Designing a minibinder for Moorena PatD

The surface this binder covers on PatD, a heterocyst frequency control protein from Moorena, is mostly helical and mixes nonpolar, polar and charged side chains. The binder is a 68-residue miniprotein. All structures and binding changes here are computational predictions, unconfirmed by measurement.

Target sequence: MLSQSHDQALREFQQALEQMYCQVDPDDVARSALQEQFQALKGLFITQIASISASDIPLDYVSRWQSLKTEIYKQIRLLENDLMLLQASRSAETAKLRQKGVCDRIQTLIQYCQGWLQQSQEQP

Starting binder sequence: DEEELLRFLMENFEFKLEELARAGDGGDDDAVRDALEEYFEDVSRILRKRGLLPILREFMRFVRRRMR

Co-folded model of the target and the binder:
């Protein structure tokens, strides 16, 4: 395990991502619930991922943590825009396409969390 | 605030460009440009509908410089 605190932050973030994924409904966009969960997700990133020091991570893995943080940040900003576009969708066809994009991006974020956690579990 | 929104839009444009370039094999610049123009048009429509024309103007200037 590379760092208990970093691993726990990513587990909580992954759990929030999974909850948000389950709220995306192709036939009924629960836009207020989805937006509320997105704001909570941003809060978790800011308070538990962006702000946490890399000092508890073995030196060989510090750059990997910083890269992961940067990639998660980029995806959160893109997801924010995806949700804005989804909420502005005028047709059911456009909404379905944008919802799939939102789901795919959430899954990418989950994969980022899983990649770090799997790597961390492989360390003595 | 309006400065934060403009920074968000410019930053997201760069992230979208990076994402599209990774998917496009680097040799398909016309497809990347077309996808970015579609993305820009979608965002622009929302800004016009919300009455945010000064922000749209600055975002349009940014995109023109970036896509030269």
């Amino acid at each position: 395990m590379l760092s208990q605190s970093h691993d726990q932050a990513l587990r909580e973030f992954q759990q929030a991502l999974e909850q948000m994924y389950c709220q995306v409904d192709p036939d009924d966009v629960a836009r207020s619930a989805l937006q509320e969960q997105f704001q909570a997700l941003k809060g978790l990133f800011i308070t538990q991922i962006a702000s946490i020091s890399a000092s508890d991570i073995p030196l060989d893995y510090v750059s990997r943590w910083q890269s992961l943080k940067t990639e998660i940040y980029k995806q959160i900003r893109l997801l924010e825009n995806d949700l804005m576009l989804l909420q502005a969708s005028r047709s059911a066809e456009t909404a379905k396409l944008r919802q799939k994009g939102v789901c795919d991006r959430i899954q990418t974020l989950i994969q980022y969390c899983q990649g770090w956690l799997q790597q961390s579990q492989e360390q003595p | 605030d309006e400065e934060e929104l403009l920074r968000f839009l410019m930053e997201n444009f760069e992230f979208k460009l990076e994402e599209l370039a990774r998917a496009g094999d680097g040799g398909d610049d016309d497809a990347v440009r077309d996808a970015l123009e579609e993305y820009f048009e979608d965002v622009s429509r929302i800004l016009r509908k919300r009455g945010l024309l000064p922000i749209l103007r600055e975002f349009m200037r940014f995109v023109r410089r970036r896509m030269r």

Each step mutates the current lead, the best binder so far, and is compared with it. Residues numbered up to 68 are the binder's, and higher numbers are the target's. The starting design is the first lead, although it cannot be placed reliably on PatD.

Step 1. Q: Does Phe8→Leu, in the binder's first helix, hurt binding? A: Yes, it is predicted to. An aromatic ring gives way to a smaller branched side chain, but neither version docks reliably, so contacts cannot explain the loss. Phe8 stays.

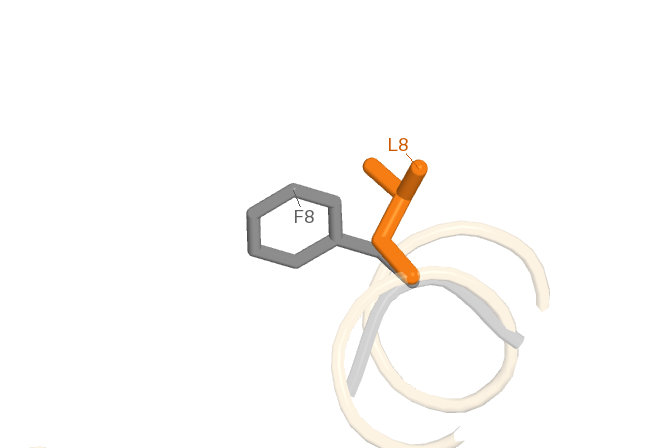
Phe8→Leu, with the old binder laid onto the new pose, the old side chain gray and the new one orange; target residues, blue in close-ups, are too distant to appear. Here and below, any dashes link polar atoms that lie close in one sampled model; some don't hold up in repeat predictions, and the text doesn't count them.

Step 2. Q: How is binding affected by Phe15→Asp, further along the first helix? A: Negatively, by prediction. A nonpolar ring becomes a short acid, which is costly to bury, though with no dependable pose for either version that reason is a guess. The mutation is dropped.

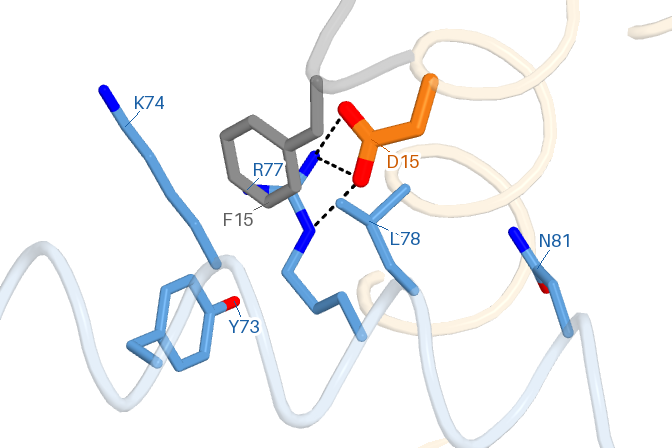
Phe15→Asp, with target Tyr73, Lys74, Arg77, Leu78 and Asn81.

Step 3. Q: Could Glu19→Asp with Arg22→His boost affinity? A: No, predicted binding falls. These first-helix mutations shorten an acid and largely remove a positive charge. Placement is uncertain before and after, leaving the cause unknown, and neither is kept.

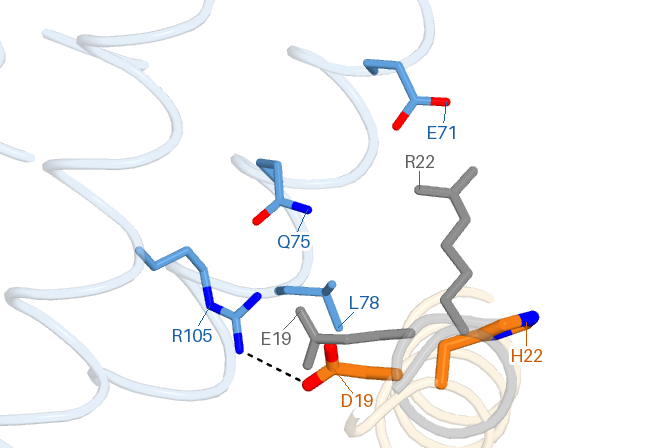
Glu19→Asp and Arg22→His, with target Glu71, Gln75, Leu78 and Arg105.

Step 4. Q: Do Phe15→Leu and, in the second helix, Tyr39→Gln hurt binding? A: No, they are predicted to help greatly. The binder now has a defined pose, with Leu15 nestled against target Lys74, Arg77 and Leu78, and Gln39 grazing Asn81. Leucine suits both another leucine and the hydrocarbon stems of lysine and arginine. Losing two bulky rings may let the helices settle, but the credit cannot be divided. Both mutations enter the current lead.

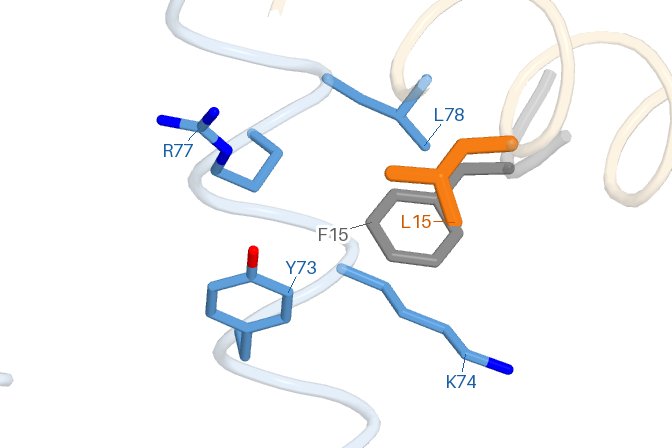
Phe15→Leu, with target Tyr73, Lys74, Arg77 and Leu78.

Step 5. Q: How is binding affected by Glu18→Arg with Arg50→Ala? A: Very negatively in the prediction, and the defined pose disappears. In the lead, first-helix Glu18 forms a salt bridge with target Lys74, while second-helix Arg50 has no consistent partner on PatD. Arginine at 18 could repel Lys74, but the effect of losing Arg50 cannot be separated out. Both are discarded.

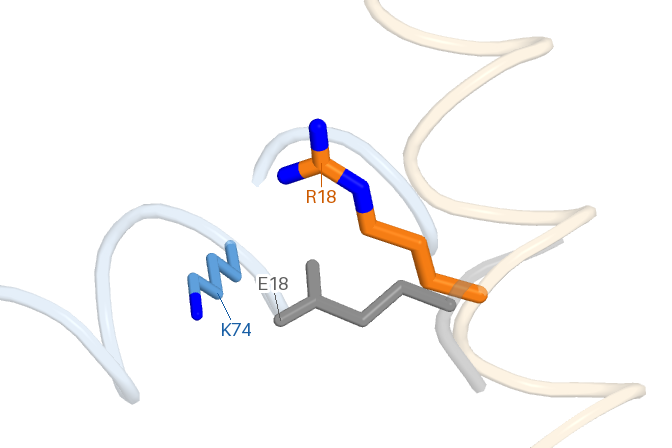
Glu18→Arg, with target Lys74.

Step 6. Q: Could Asn12→Val, in the first helix, boost affinity? A: Yes, it is expected to. Asn12 hydrogen-bonds to the backbone of target Arg77 and rests against Asn81. Valine keeps only the Asn81 contact, and binder Leu15 also loses its packing against Arg77. The contacts alone do not explain the gain; perhaps valine is cheaper to bury than a polar amide. Val12 joins the current lead.

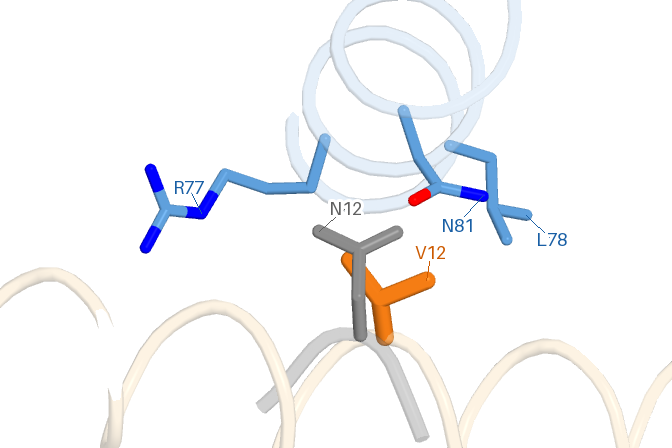
Asn12→Val, with target Arg77, Leu78 and Asn81.

Step 7. Q: Do Asp42→Phe and Lys49→Glu, both in the second helix, hurt binding? A: No, predicted binding is essentially unchanged. Position 42 trades a salt bridge with target Arg98 for packing against Met84 and Leu85. Glu49 removes a positive charge near target Arg90 but only brushes that residue. Binder Phe8 gains Met84, while Ile46 loses Met84 and Ala88. Gains and losses may cancel, and the lead stands.

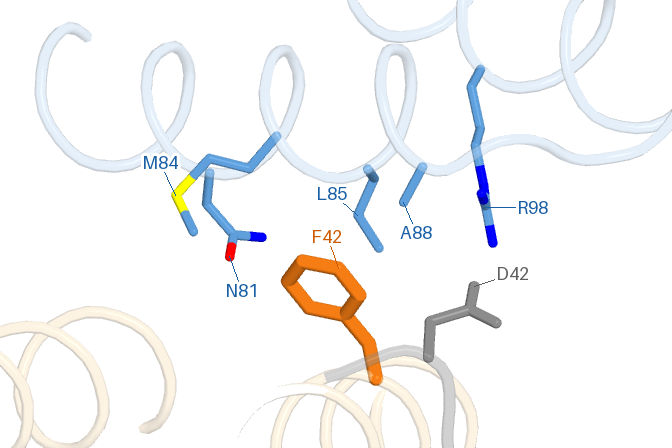
Asp42→Phe, with target Asn81, Met84, Leu85, Ala88 and Arg98.

Step 8. Q: How is binding affected by Glu19→Asn? A: Hardly at all, by prediction. The salt bridge from Glu19 to target Arg105 goes, and the neutral asparagine only skims Leu78. That charge pair seems to add little, as is common for salt bridges exposed to water. Glu19 stays.

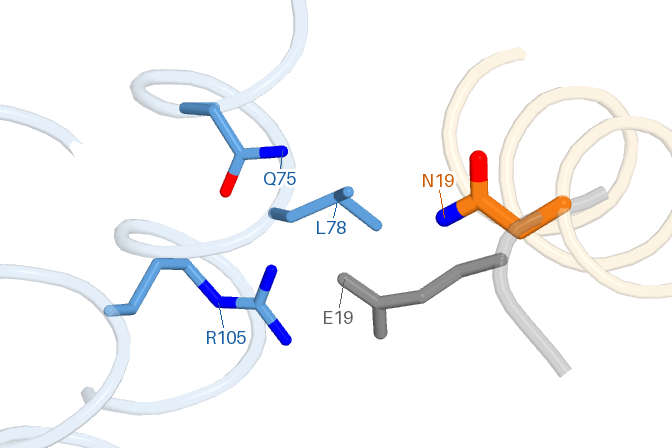
Glu19→Asn, with target Gln75, Leu78 and Arg105.

Step 9. Q: Could Leu9→Tyr, in the first helix, boost affinity? A: No, computed binding stays about level. Tyrosine lies against target Met84, which leucine scarcely reaches. Binder Phe8 also gains Met84 and Asp42 gains Leu85, but Ile46 loses Met84 and Arg45 approaches the similarly charged Arg98. The packing appears to be rearranged without net benefit, and Leu9 remains.

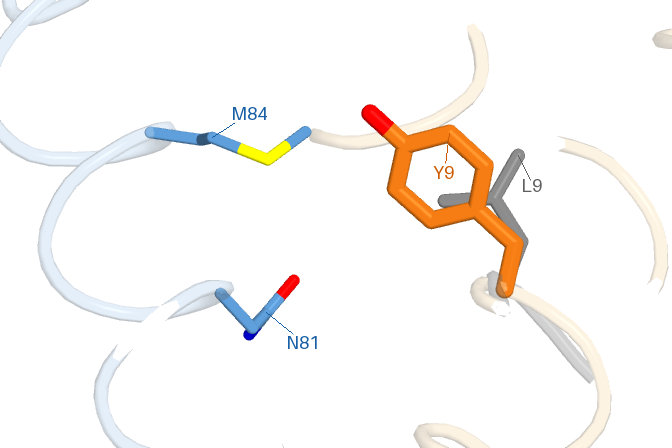
Leu9→Tyr, with target Asn81 and Met84.

Step 10. Q: Does Asp42→Ala hurt binding? A: No, it is predicted to help. The salt bridge with target Arg98 is lost and binder Arg45 comes near that positive charge, yet alanine now sits against Leu85. A small, helix-favoring, nonpolar residue probably suits this spot better than an acid does. Ala42 is carried into the current lead.

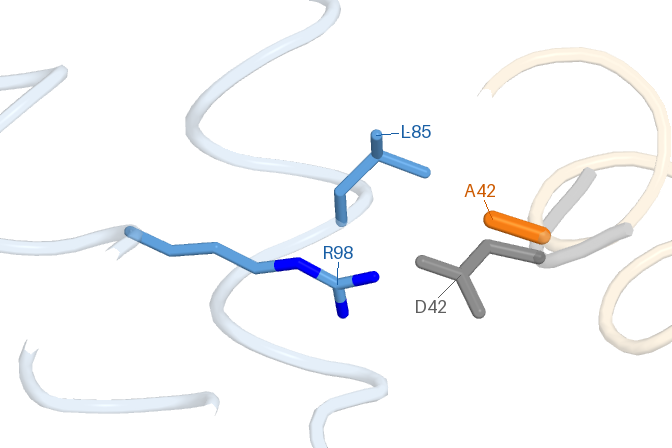
Asp42→Ala, with target Leu85 and Arg98.

Step 11. Q: How is binding affected by Arg45→Asp, in the second helix? A: It isn't, really, in the prediction. Arg45 lies near target Arg90 and Arg98, so an acid removes possible repulsion. Asp45 finds no lasting partner, however, and new packing between binder Ile46 and target Leu85 brings no clear gain. The repulsion may be mild to begin with. Arg45 stays.

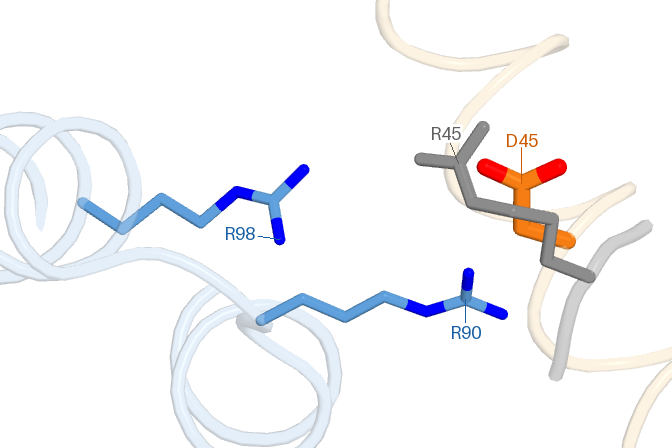
Arg45→Asp, with target Arg90 and Arg98.

Step 12. Q: Could Glu11→Trp with Glu18→Gln boost affinity? A: No, predicted binding drops sharply, and docking becomes unreliable. First-helix Glu11 hydrogen-bonds to target Tyr73, forms a salt bridge with Arg77 and lies against both. Bulky, neutral tryptophan cannot reproduce that arrangement. This is a plausible cause, though Gln18 also gives up the salt bridge to Lys74. Neither is kept.

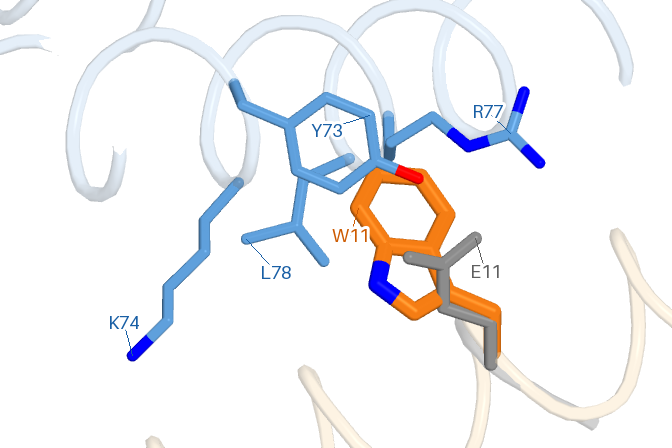
Glu11→Trp, laid onto the earlier design's pose, with target Tyr73, Lys74, Arg77 and Leu78.

Step 13. Q: Do Leu15→Phe and Gln39→Leu hurt binding? A: Yes, severely by prediction, leaving no trustworthy pose. In the current lead, Leu15 fits against target Lys74 and Leu78, and Gln39 hydrogen-bonds to Asn81. A ring may crowd the first site, and a leucine side chain cannot make the bond at the second. Either could contribute, and both are dropped.

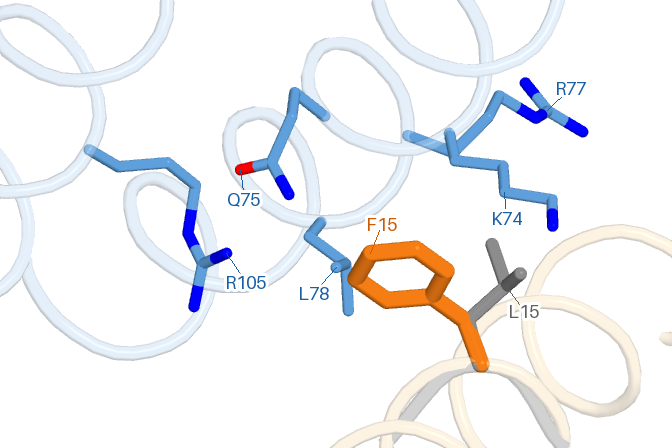
Leu15→Phe, laid onto the earlier design's pose, with target Lys74, Gln75, Arg77, Leu78 and Arg105.

Step 14. Q: How is binding affected by Glu18→Asp? A: Modelled binding barely moves. The shorter acid keeps its charge but loses the salt bridge to target Lys74 and makes no other stable contact, which suggests the bridge is dispensable. The lead keeps Glu18.

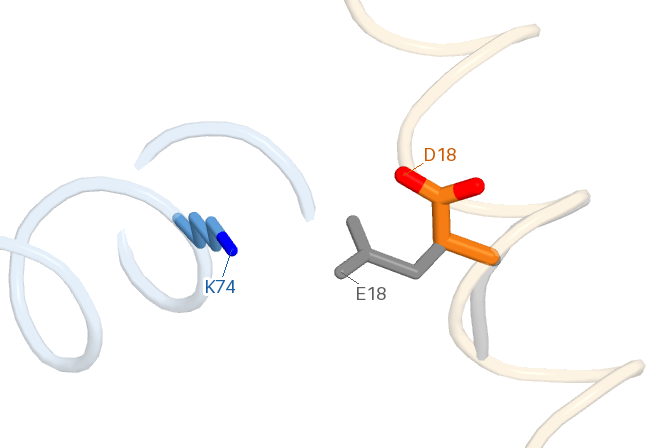
Glu18→Asp, with target Lys74.

Step 15. Q: Could Phe8→Gly with Ala42→Lys boost affinity? A: No, binding is expected to fall steeply, and the binder's placement becomes uncertain. Glycine removes a ring that covers target Arg77, Glu80 and Asn81, and it can loosen a helix. Lysine puts a long, positive side chain where alanine meets Leu85, near Arg98. Both are plausible liabilities, and neither is retained.

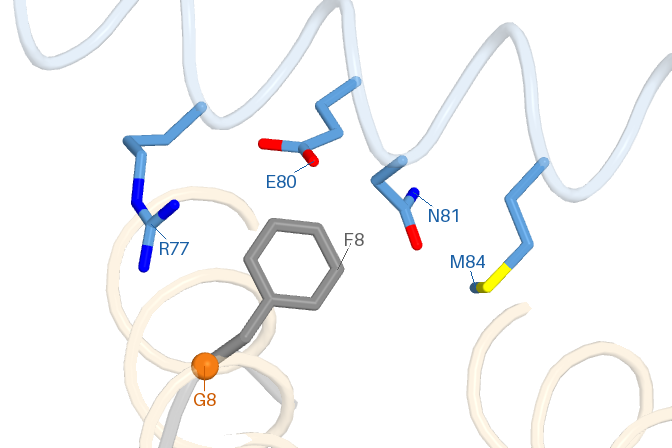
Phe8→Gly, laid onto the earlier design's pose, with target Arg77, Glu80, Asn81 and Met84.

Step 16. Q: Do Leu9→Phe and Leu15→Phe hurt binding? A: Yes, they are predicted to. Phe9 firms up a faint contact with target Met84, and Phe15 adds Tyr73 and Arg77 to Lys74 and Leu78. Binder Phe8 gains Met84 and Val12 gains Arg77, but Glu11 loses its packing against Arg77 and Ile46 loses Met84. Since position 9 tolerates a ring in step 9, crowding by Phe15 is the likelier cause. The pose survives here, hinting that losing Gln39 matters in step 13. The lead is unchanged.

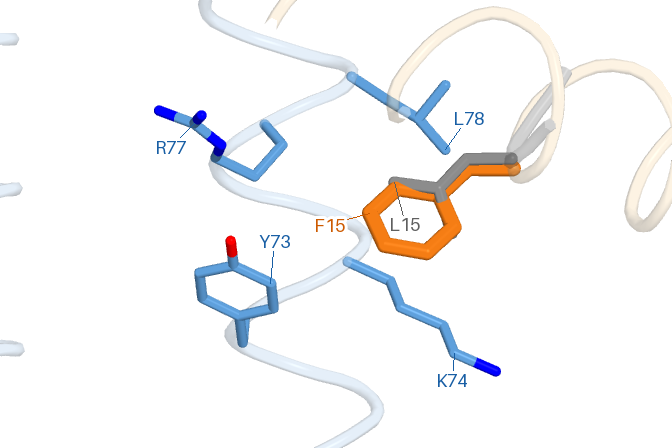
Leu15→Phe, with target Tyr73, Lys74, Arg77 and Leu78.

Step 17. Q: How is binding affected by Leu15→Ala with its neighbor Lys16→Ile? A: Very negatively, as computed, with no reliable pose left. In the lead, both residues press against target Leu78, Leu15 also meets Lys74, and Lys16 sits near the positive Arg105. Alanine may be too short to fill leucine's place, though isoleucine at 16 could also fit poorly. Both are discarded.

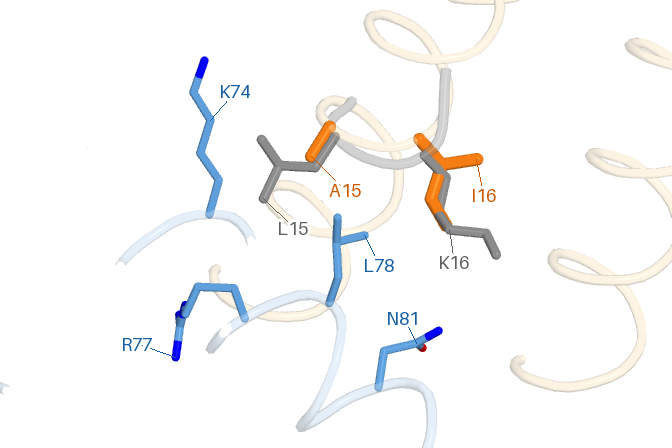
Leu15→Ala and Lys16→Ile, laid onto the earlier design's pose, with target Lys74, Arg77, Leu78 and Asn81.

Step 18. Q: Could Glu18→Arg with Ile46→Val boost affinity? A: No, predicted binding stays about level. Arg18 loses the bridge to target Lys74. In the second helix, valine only grazes Met84, Leu85 and Ala88, whereas isoleucine packs against Met84 and Ala88. Charge reversal at 18 is tolerated here, so the loss in step 5 may reflect Arg50→Ala or the earlier lead's different sequence. Neither mutation is adopted.

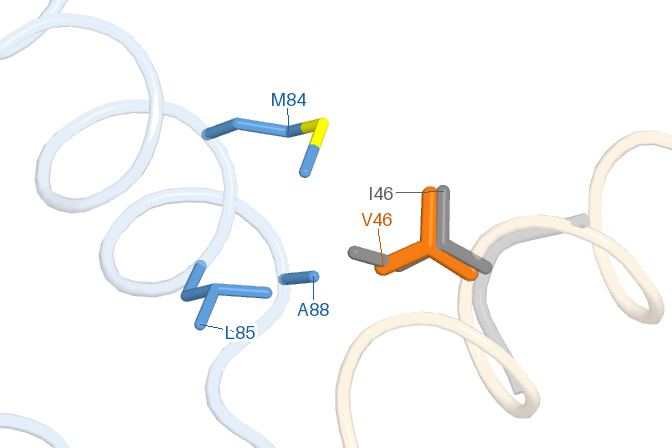
Ile46→Val, with target Met84, Leu85 and Ala88.

Step 19. Q: Does Ala42→Trp hurt binding? A: Yes, predicted binding is far weaker. Tryptophan keeps the contact with target Leu85 and reaches Thr94, and binder Arg45 no longer sits near Arg98. These contacts do not account for the loss; the large ring may keep the helix from seating well. Ala42 stays.

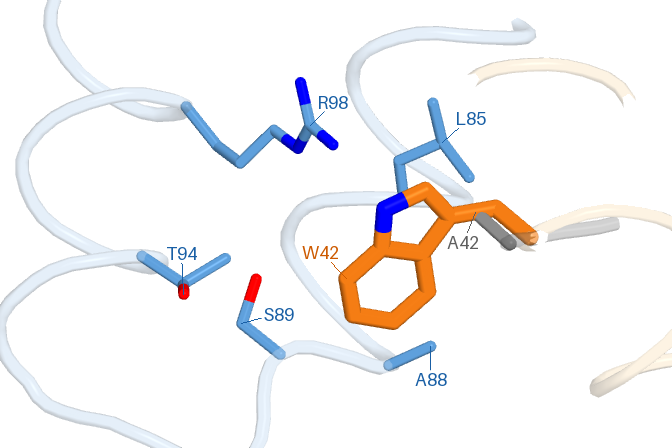
Ala42→Trp, with target Leu85, Ala88, Ser89, Thr94 and Arg98.

The best design overall is the lead from step 10, carrying Asn12→Val, Phe15→Leu, Tyr39→Gln and Asp42→Ala. It is predicted to bind far better than the start, with a confidently modelled interface.

Final binder sequence: DEEELLRFLMEVFELKLEELARAGDGGDDDAVRDALEEQFEAVSRILRKRGLLPILREFMRFVRRRMR

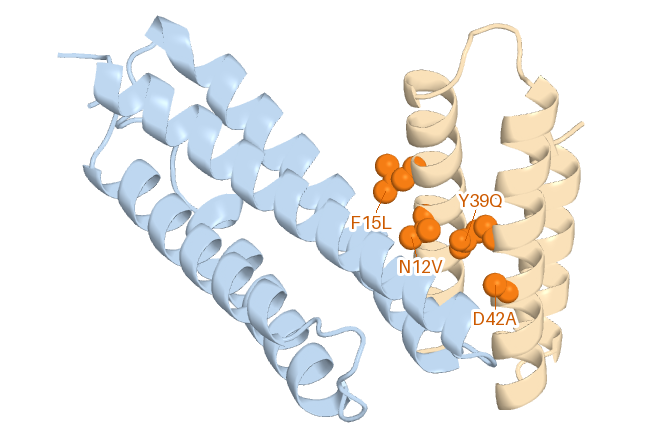
The final complex, with the target pale blue, the binder pale orange and side chains that differ from the start as orange spheres.

The predictions favor modestly sized nonpolar side chains along PatD's helical face: leucine at binder position 15 against target Lys74 and Leu78, valine at 12 against Asn81, and alanine at 42 against Leu85. Around these they favor keeping Phe8 across Arg77, Glu80 and Asn81, Glu11 paired with Tyr73 and Arg77, and Gln39 hydrogen-bonded to Asn81. Support for Glu11, Leu15 and Gln39 comes from paired mutations and is less direct. Binder Lys16 and Ile46 complete the packing.

Individual charges at binder positions 18, 19 and 45 appear to matter little to predicted binding, and a ring at 9 adds contact without evident benefit. The predictions argue against tryptophan at 42 and, less directly, against rings at 11 and 15, leucine at 39, or cutting 8 or 15 down to a tiny residue. On this surface they favor a close fit over added bulk.